The target is a bacterial HEPN domain-containing protein.

Target sequence: MNDPQTEFARQWIKKAENDVITARQTLALEDGPTDTPCFHAQQAVEKSLKALLTVNSIVFPYTHDVIALLDMSIDLMAELACFREVCAELSAYGVDVRYPGDFVDPPREDAHSALKVAENITSLIKNKVDRLLANESGGSCKQ

Starting minibinder: SQAEILEAAIKEMEEALKKNPDDPELRFIYEMSQVQAGDPGEPDLMQLIIKFARKLIEEMRKQQ

Structure prediction before any mutation:
């Protein structure tokens, strides 16, 4: 019941939700940065996709490329396909931009869009993972 | 020190993979270690890798 796939998937989801919270709280600051929320939005999507692959025991490469993870995930959740274009944009935010001149801060509108994508994908994936884990624990019918 | 413990667990898993290259659980934990070895900011995931690597290697040693 608590196999490694289950425990890792739950940890990936927990970390993804923390990234969503961080992005949301940072972006709620009127004068707050826009690059940090975008980074955490990308991290949330990356970790959510890793959770989905993990719970299905699918080996994935070490990558920050959200598109690579998404393309592996679409066979498991077809509804993710509609996020492909926005995930391509999001993938650029996963790079550490601490070096001056390497990255122009995203417009605040783009940061809000990135947060919305992260919220939607993380919620969809969490719900799918929760259903998969509930079915493994003895079927879905409780009455 | 935690990094040293993880490195040792990874080496043990690599040796076990030579003997059982098709063991799906061993391959899964090893691949997770490769994903997480590049992210030292996730100590909870490091500890899970160490936990399951030790458990799996101990189980394989008892079967041999």
């Amino acid at each position: 019941m608590n196999d490694p796939q289950t425990e890792f998937a739950r940890q990936w989801i927990k970390k993804a939700e923390n990234d969503v919270i961080t992005a949301r709280q940072t972006l709620a600051l009127e004068d707050g940065p826009t690059d940090t929320p975008c980074f955490h939005a990308q991290q949330a999507v990356e970790k959510s996709l890793k959770a989905l692959l993990t719970v299905n025991s699918i080996v994935f490469p070490y990558t920050h490329d959200v598109i690579a993870l998404l393309d592996m995930s679409i066979d498991l959740m077809a509804e993710l396909a509609c996020f492909r274009e926005v995930c391509a944009e999001l993938s650029a935010y996963g790079v550490d931009v601490r070096y001056p001149g390497d990255f122009v801060d995203p417009p605040r509108e783009d940061a809000h869009s990135a947060l919305k994508v992260a919220e939607n994908i993380t919620s969809l994936i969490k719900n799918k993972v929760d259903r998969l884990l509930a079915n493994e624990s003895g079927g879905s019918c409780k009455q | 020190s935690q990094a040293e413990i993880l490195e040792a667990a990874i080496k043990e898993m690599e040796e076990a993979l030579k003997k059982n290259p098709d063991d799906p659980e061993l391959r899964f934990i090893y691949e997770m270690s490769q994903v997480q070895a590049g992210d030292p900011g996730e100590p909870d995931l490091m500890q899970l890798i160490i936990k399951f690597a030790r458990k799996l290697i101990e189980e394989m040693r008892k079967q041999q």

Every structure and every effect on binding described here comes from computation, not from experiment.

The first mutant makes three changes to the binder: Q36Y, D44E and L45I. It is predicted to gain affinity over the starting design, which cannot be placed reliably on the target. In binder helix 3, I45 lies against target F8, Q11 and W12, while E44 touches target Q11 and forms a salt bridge with K15. Binder Y36, in helix 2, makes no lasting contact. A hydrophobic contact beside a charge pair plausibly anchors the binder, though no single change can be credited. This mutant becomes the baseline.

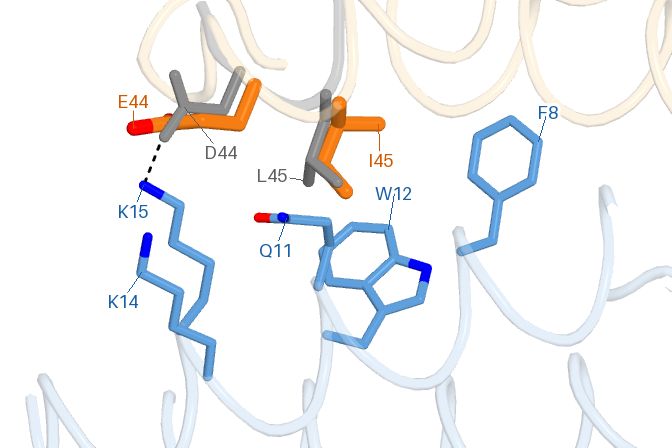
L45I and D44E with target F8, Q11, W12 and K15, showing old side chains in gray, new ones in orange and target residues in blue. Dashes in these pictures mark polar contacts in a single prediction; a bond that most other predictions lack is treated as absent in the text.

Predicted binding by the F28W mutant resembles that of the baseline. In helix 2, F28 touches target Q5, S57 and V59. The larger indole keeps Q5 and V59 and exchanges S57 for F8 and T54, while binder M32 loses target W12. The gains and losses may cancel, and the baseline stays.

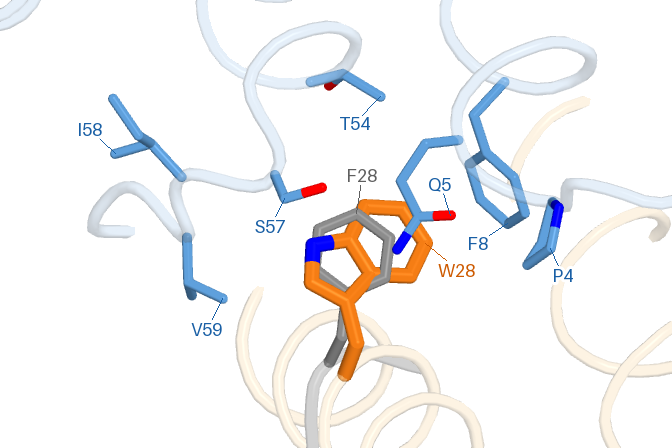
F28W among target Q5, F8, T54, S57 and V59.

In this model, F28W together with I49A appears to leave the binder better at binding the target. W28 again reaches target Q5, F8 and T54, but now gives up V59 and hydrogen bonds to the backbone of S57, which a phenylalanine ring cannot do. In helix 3, A49 touches target F8 as I49 did. Binder M32 moves from target F8 and W12 to V59, binder Y36 gains target F8, and binder E42 gains target W12. Since F28W alone is neutral, the smaller residue at 49 may let the interface settle around the indole. Both changes enter the baseline.

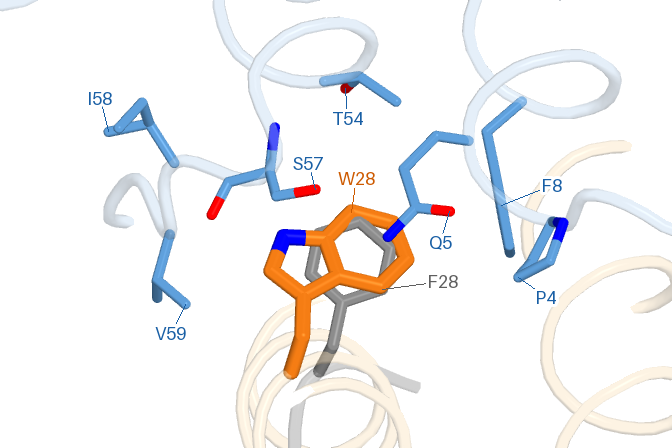
F28W in the double mutant, with target Q5, F8, T54, S57 and V59.

After E42K and K55E, the binder is expected to lose a great deal of affinity, and it no longer docks reliably. Binder loop residue E42 had rested on target W12 and paired with K15, so a lysine here probably meets charge repulsion. Binder K55, in helix 3, had no stable contact, but its change may also contribute. Neither is kept.

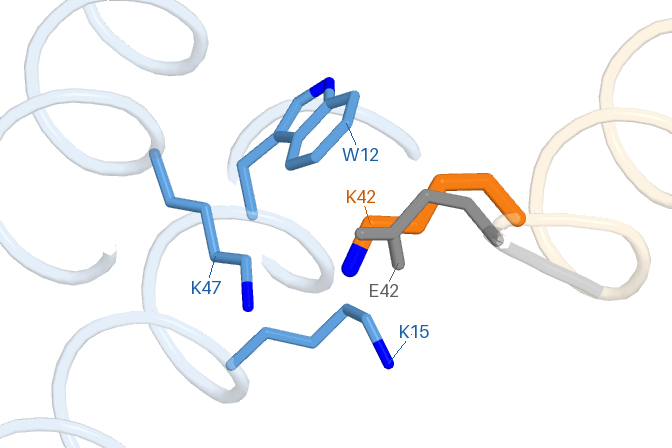
E42K overlaid on the baseline pose, near target W12, K15 and K47.

Modelled binding by the I29Q and L48A mutant trails the baseline by a wide margin, with no dependable placement. Binder I29, in helix 2, had covered target P4, and L48, in helix 3, had lain across target E7, F8 and Q11. Making one polar and shortening the other likely removes useful hydrophobic surface, although their shares cannot be separated. Both are dropped.

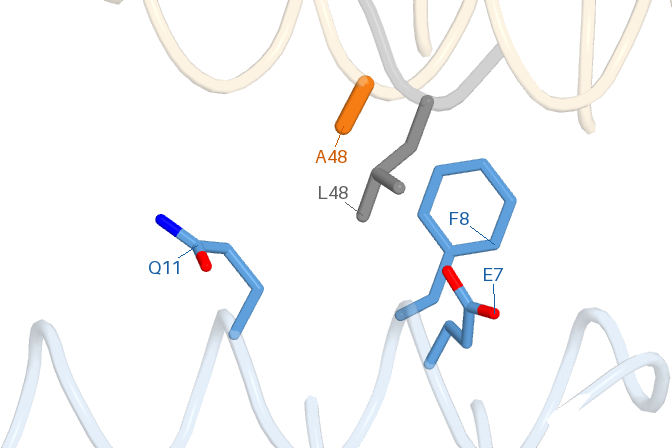
L48A overlaid on the baseline pose, beside target E7, F8 and Q11.

In the model, E31D appears to make the binder worse at binding. Either acid at this helix 2 position touches target V59, so the contacts do not explain the loss. Aspartate's shorter reach or lower helix propensity may be responsible. E31 stays.

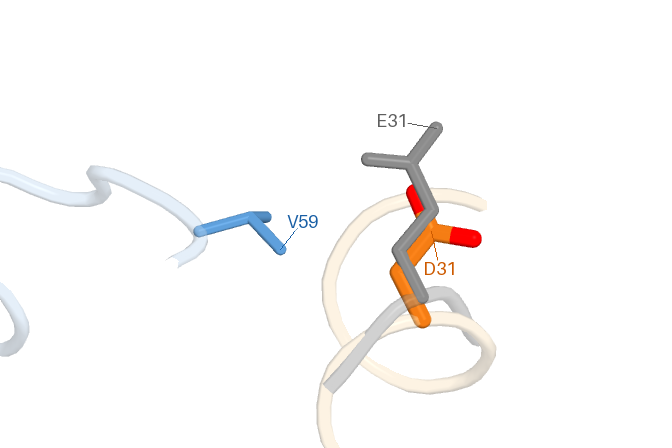
E31D beside target V59.

After Q63A, predicted affinity is on a par with the baseline. This position near the end of helix 3 makes no persistent target contact with either side chain, and the change is not carried forward.

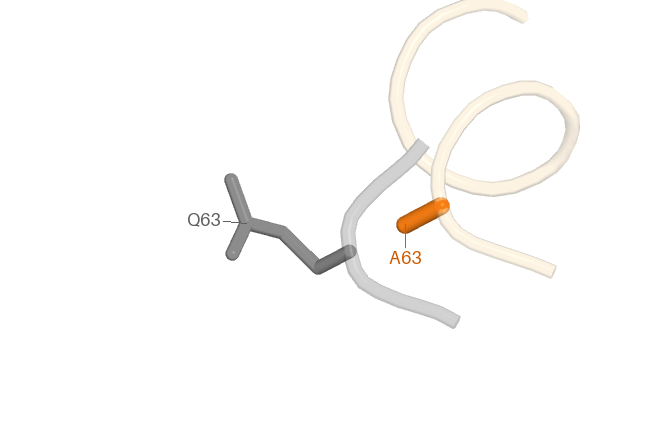
Q63A, with no target residue near enough to draw.

Computed binding by the M32V mutant is similar to the baseline's. In helix 2, methionine spans target loop residues V59 and F60, whereas valine reaches only V59. Binder W28 picks up target P4, which may compensate. M32 is retained.

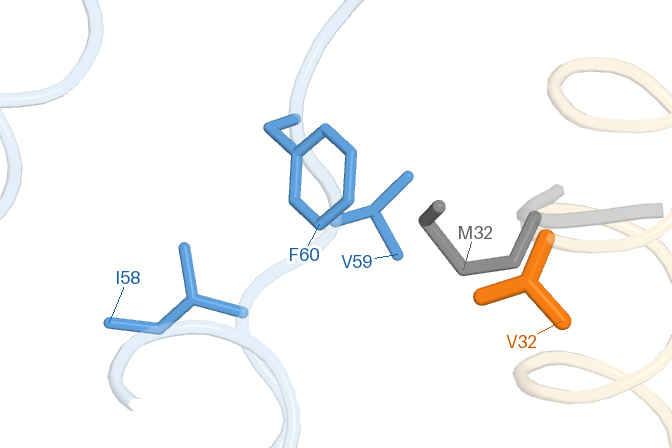
M32V facing target I58, V59 and F60.

In this model, G38Q appears to leave the binder far better at binding. The glycine in helix 2 had no regular contact, whereas glutamine lies against target loop residue Y62. Contacts also form between binder V35 and target P61, binder E42 and target K15, and binder F52 and target F8. The new side chain offers surface to the tyrosine, and replacing a flexible glycine may also steady the helix. G38Q joins the baseline.

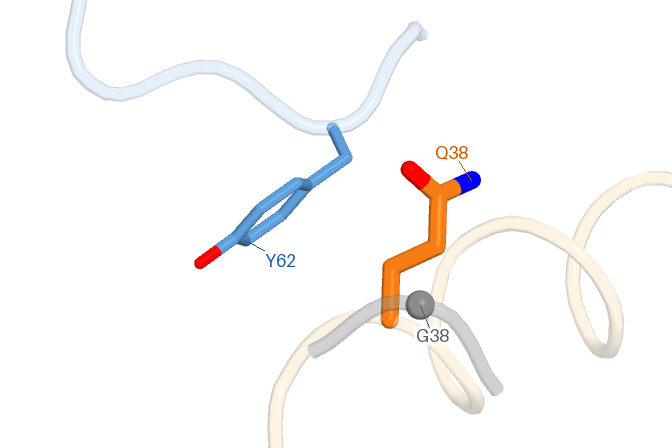
G38Q beside target Y62.

After E31A, Q38N and E42I, the binder shows a large predicted loss of affinity and has no well-defined docking. In the baseline, binder E31 meets target V59, binder Q38 meets target Y62, and binder E42 rests on target W12 and K15 while forming salt bridges with K15 and K47. Isoleucine cannot pair with those lysines, and the shorter residues at 31 and 38 may add to the loss. The baseline stands.

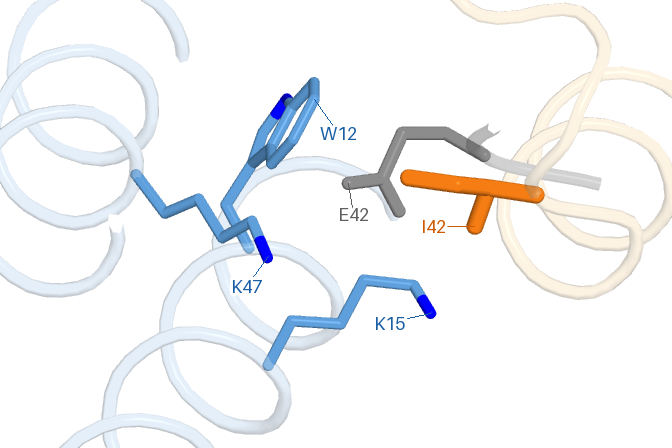
E42I overlaid on the baseline pose, with target W12, K15 and K47.

Predicted binding by the E25L mutant roughly matches the baseline. In helix 2, glutamate only grazes target P4, and leucine makes fuller contact with it. This hydrophobic pairing seems to add little and is not adopted.

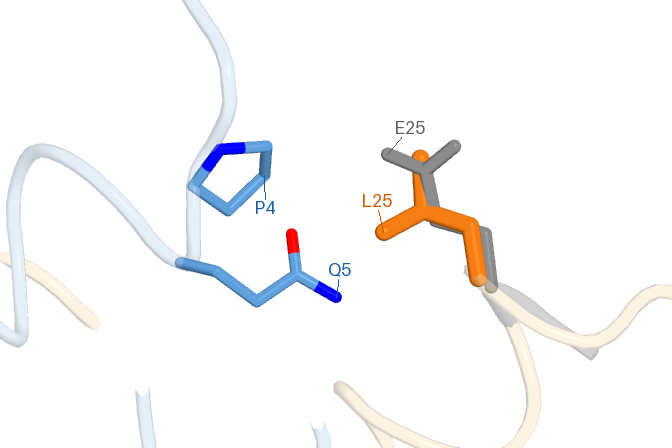
E25L near target P4 and Q5.

As modelled, E42Y leaves the binder far worse at binding. Tyrosine still touches target W12, lies against K47 and hydrogen bonds to Q43, but the salt bridges to K15 and K47 are gone. Binder V35 also loses target P61. Because this change is made alone, it is the clearest sign that position 42 needs its negative charge, for which a ring and a hydrogen bond seem poor substitutes. E42 stays.

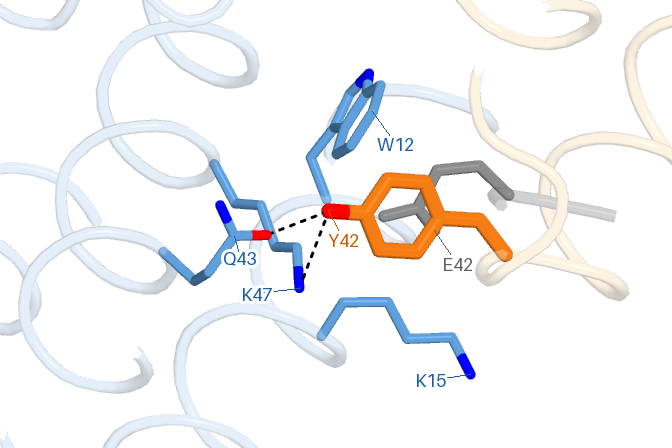
E42Y among target W12, K15, Q43 and K47.

After L17A and K55E, affinity is predicted to fall far below the baseline. Position 17, in helix 1, makes no lasting target contact before or after. E55 brushes target M1, which binder F52 also reaches, while binder E44 and L48 both lose target Q11. These shifts hardly account for so large a loss. Altered packing within the binder or a disturbed charge balance could be involved, and neither change is kept.

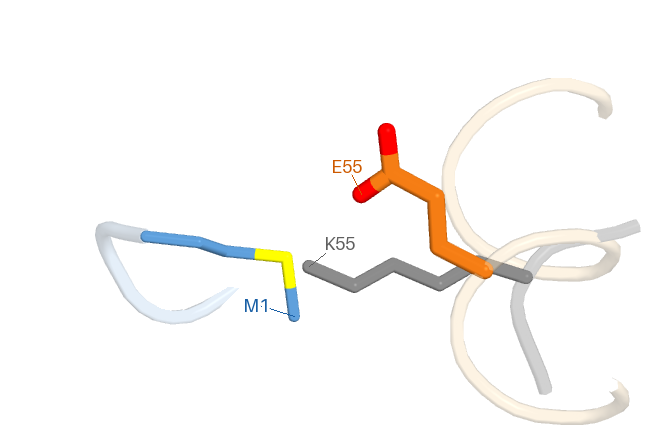
K55E near target M1.

Computed binding by the M32L and E44D mutant lags far behind the baseline. L32 holds target V59 but not F60. D44 keeps the salt bridge to target K15 but no longer lies along Q11 and K15. Binder V35 and L48 lose target P61 and Q11 respectively, while binder W28 and Y36 gain target P4 and F60. M32V gave up F60 harmlessly on an earlier baseline, so the shortened acid is a reasonable suspect, but it is not tested alone. Both changes are discarded.

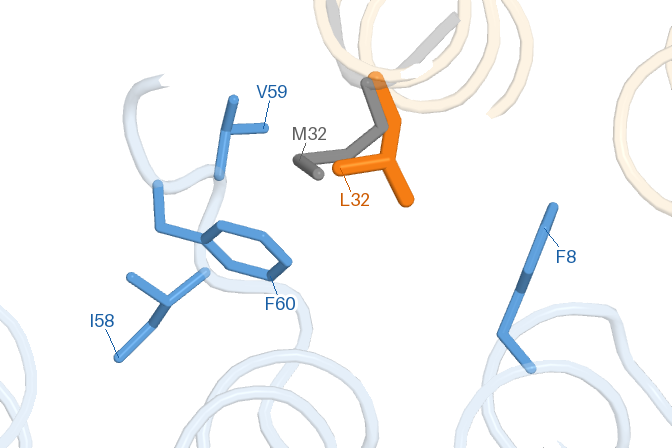
M32L with target F8, I58, V59 and F60.

In this model, E25L with M60V appears to leave binding no better or worse. L25 again covers target P4, position 60 in helix 3 has no stable contact either way, and binder Y36 loses a hydrogen bond to target W12. The baseline is unchanged.

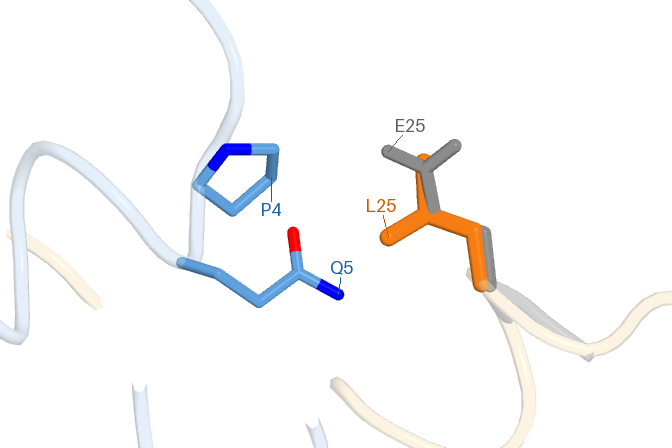
E25L in the mutant carrying M60V, near target P4 and Q5.

After Q2M and E25L, the binder is expected to equal the baseline in affinity, approximately. Neither residue at position 2, in helix 1, engages the target. The closer contact of L25 with target P4 may be offset by the loss, again, of binder Y36's hydrogen bond to target W12. The pair is set aside.

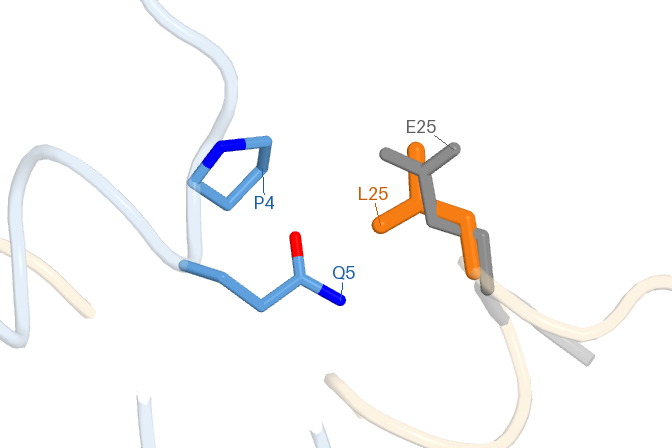
E25L in the mutant carrying Q2M, near target P4 and Q5.

Predicted binding by the I5E and E25L mutant resembles that of the baseline. Position 5, in helix 1, has no consistent target contact whether hydrophobic or charged. The same exchange of the hydrogen bond to target W12 for fuller contact with P4 recurs, and the baseline holds.

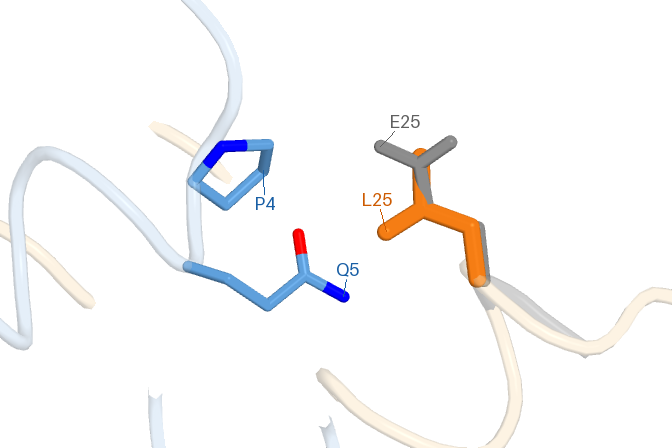
E25L in the mutant carrying I5E, near target P4 and Q5.

In the model, D39Y, E44L and L48Y together leave the binder far worse at binding, without a reliable position on the target. Binder loop residue D39 had touched target Y62. Leucine at 44 removes a salt bridge to target K15, and tyrosine at 48 may be too bulky for the space against target E7, F8 and Q11. Any of these could contribute, and none is kept.

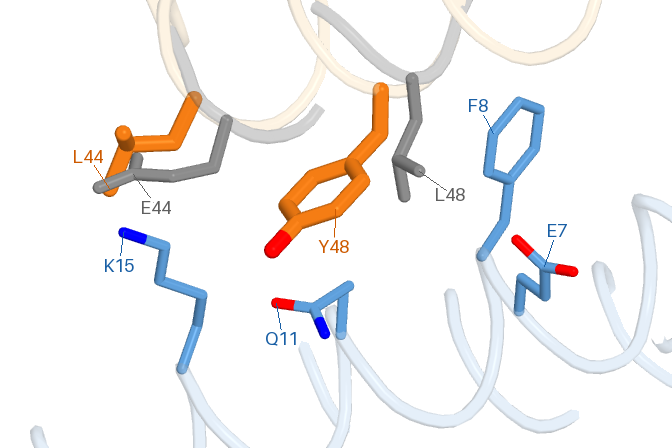
L48Y and E44L overlaid on the baseline pose, with target E7, F8, Q11 and K15.

The best design overall carries F28W, Q36Y, G38Q, D44E, L45I and I49A, and is predicted to bind far better than the start, with a well-defined interface.

Final sequence: SQAEILEAAIKEMEEALKKNPDDPELRWIYEMSQVYAQDPGEPEIMQLAIKFARKLIEEMRKQQ

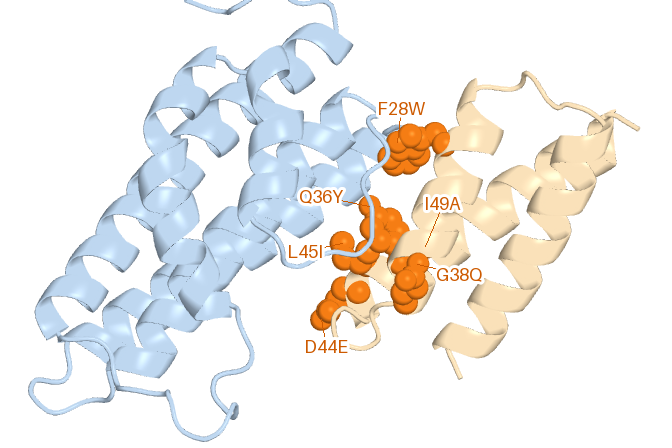
The whole final complex, with the target pale blue, the binder pale orange and side chains that differ from the start as orange spheres.

The predictions favor a binder that surrounds target F8 and W12 with nonpolar and aromatic side chains, here W28, Y36, I45, L48 and F52. Tryptophan at 28 helps when paired with a small residue at 49, and then hydrogen bonds to the backbone of target S57. Along the target loop from V59 to Y62, binder E31, M32, V35, Q38 and D39 supply the contacts. Glutamine is strongly favored over glycine at 38 and glutamate is favored over aspartate at 31, while 32 tolerates valine. Target K15 and K47 call for acidic partners, most clearly glutamate at binder 42 and probably also at 44, facing K15.

The predictions argue against removing the charge at binder position 42 and, on the weaker evidence of combined changes, against shortening or neutralizing E44, resizing L48, or introducing I29Q, L17A or K55E. The changes tried at binder positions 2, 5, 25, 60 and 63 offer no predicted gain.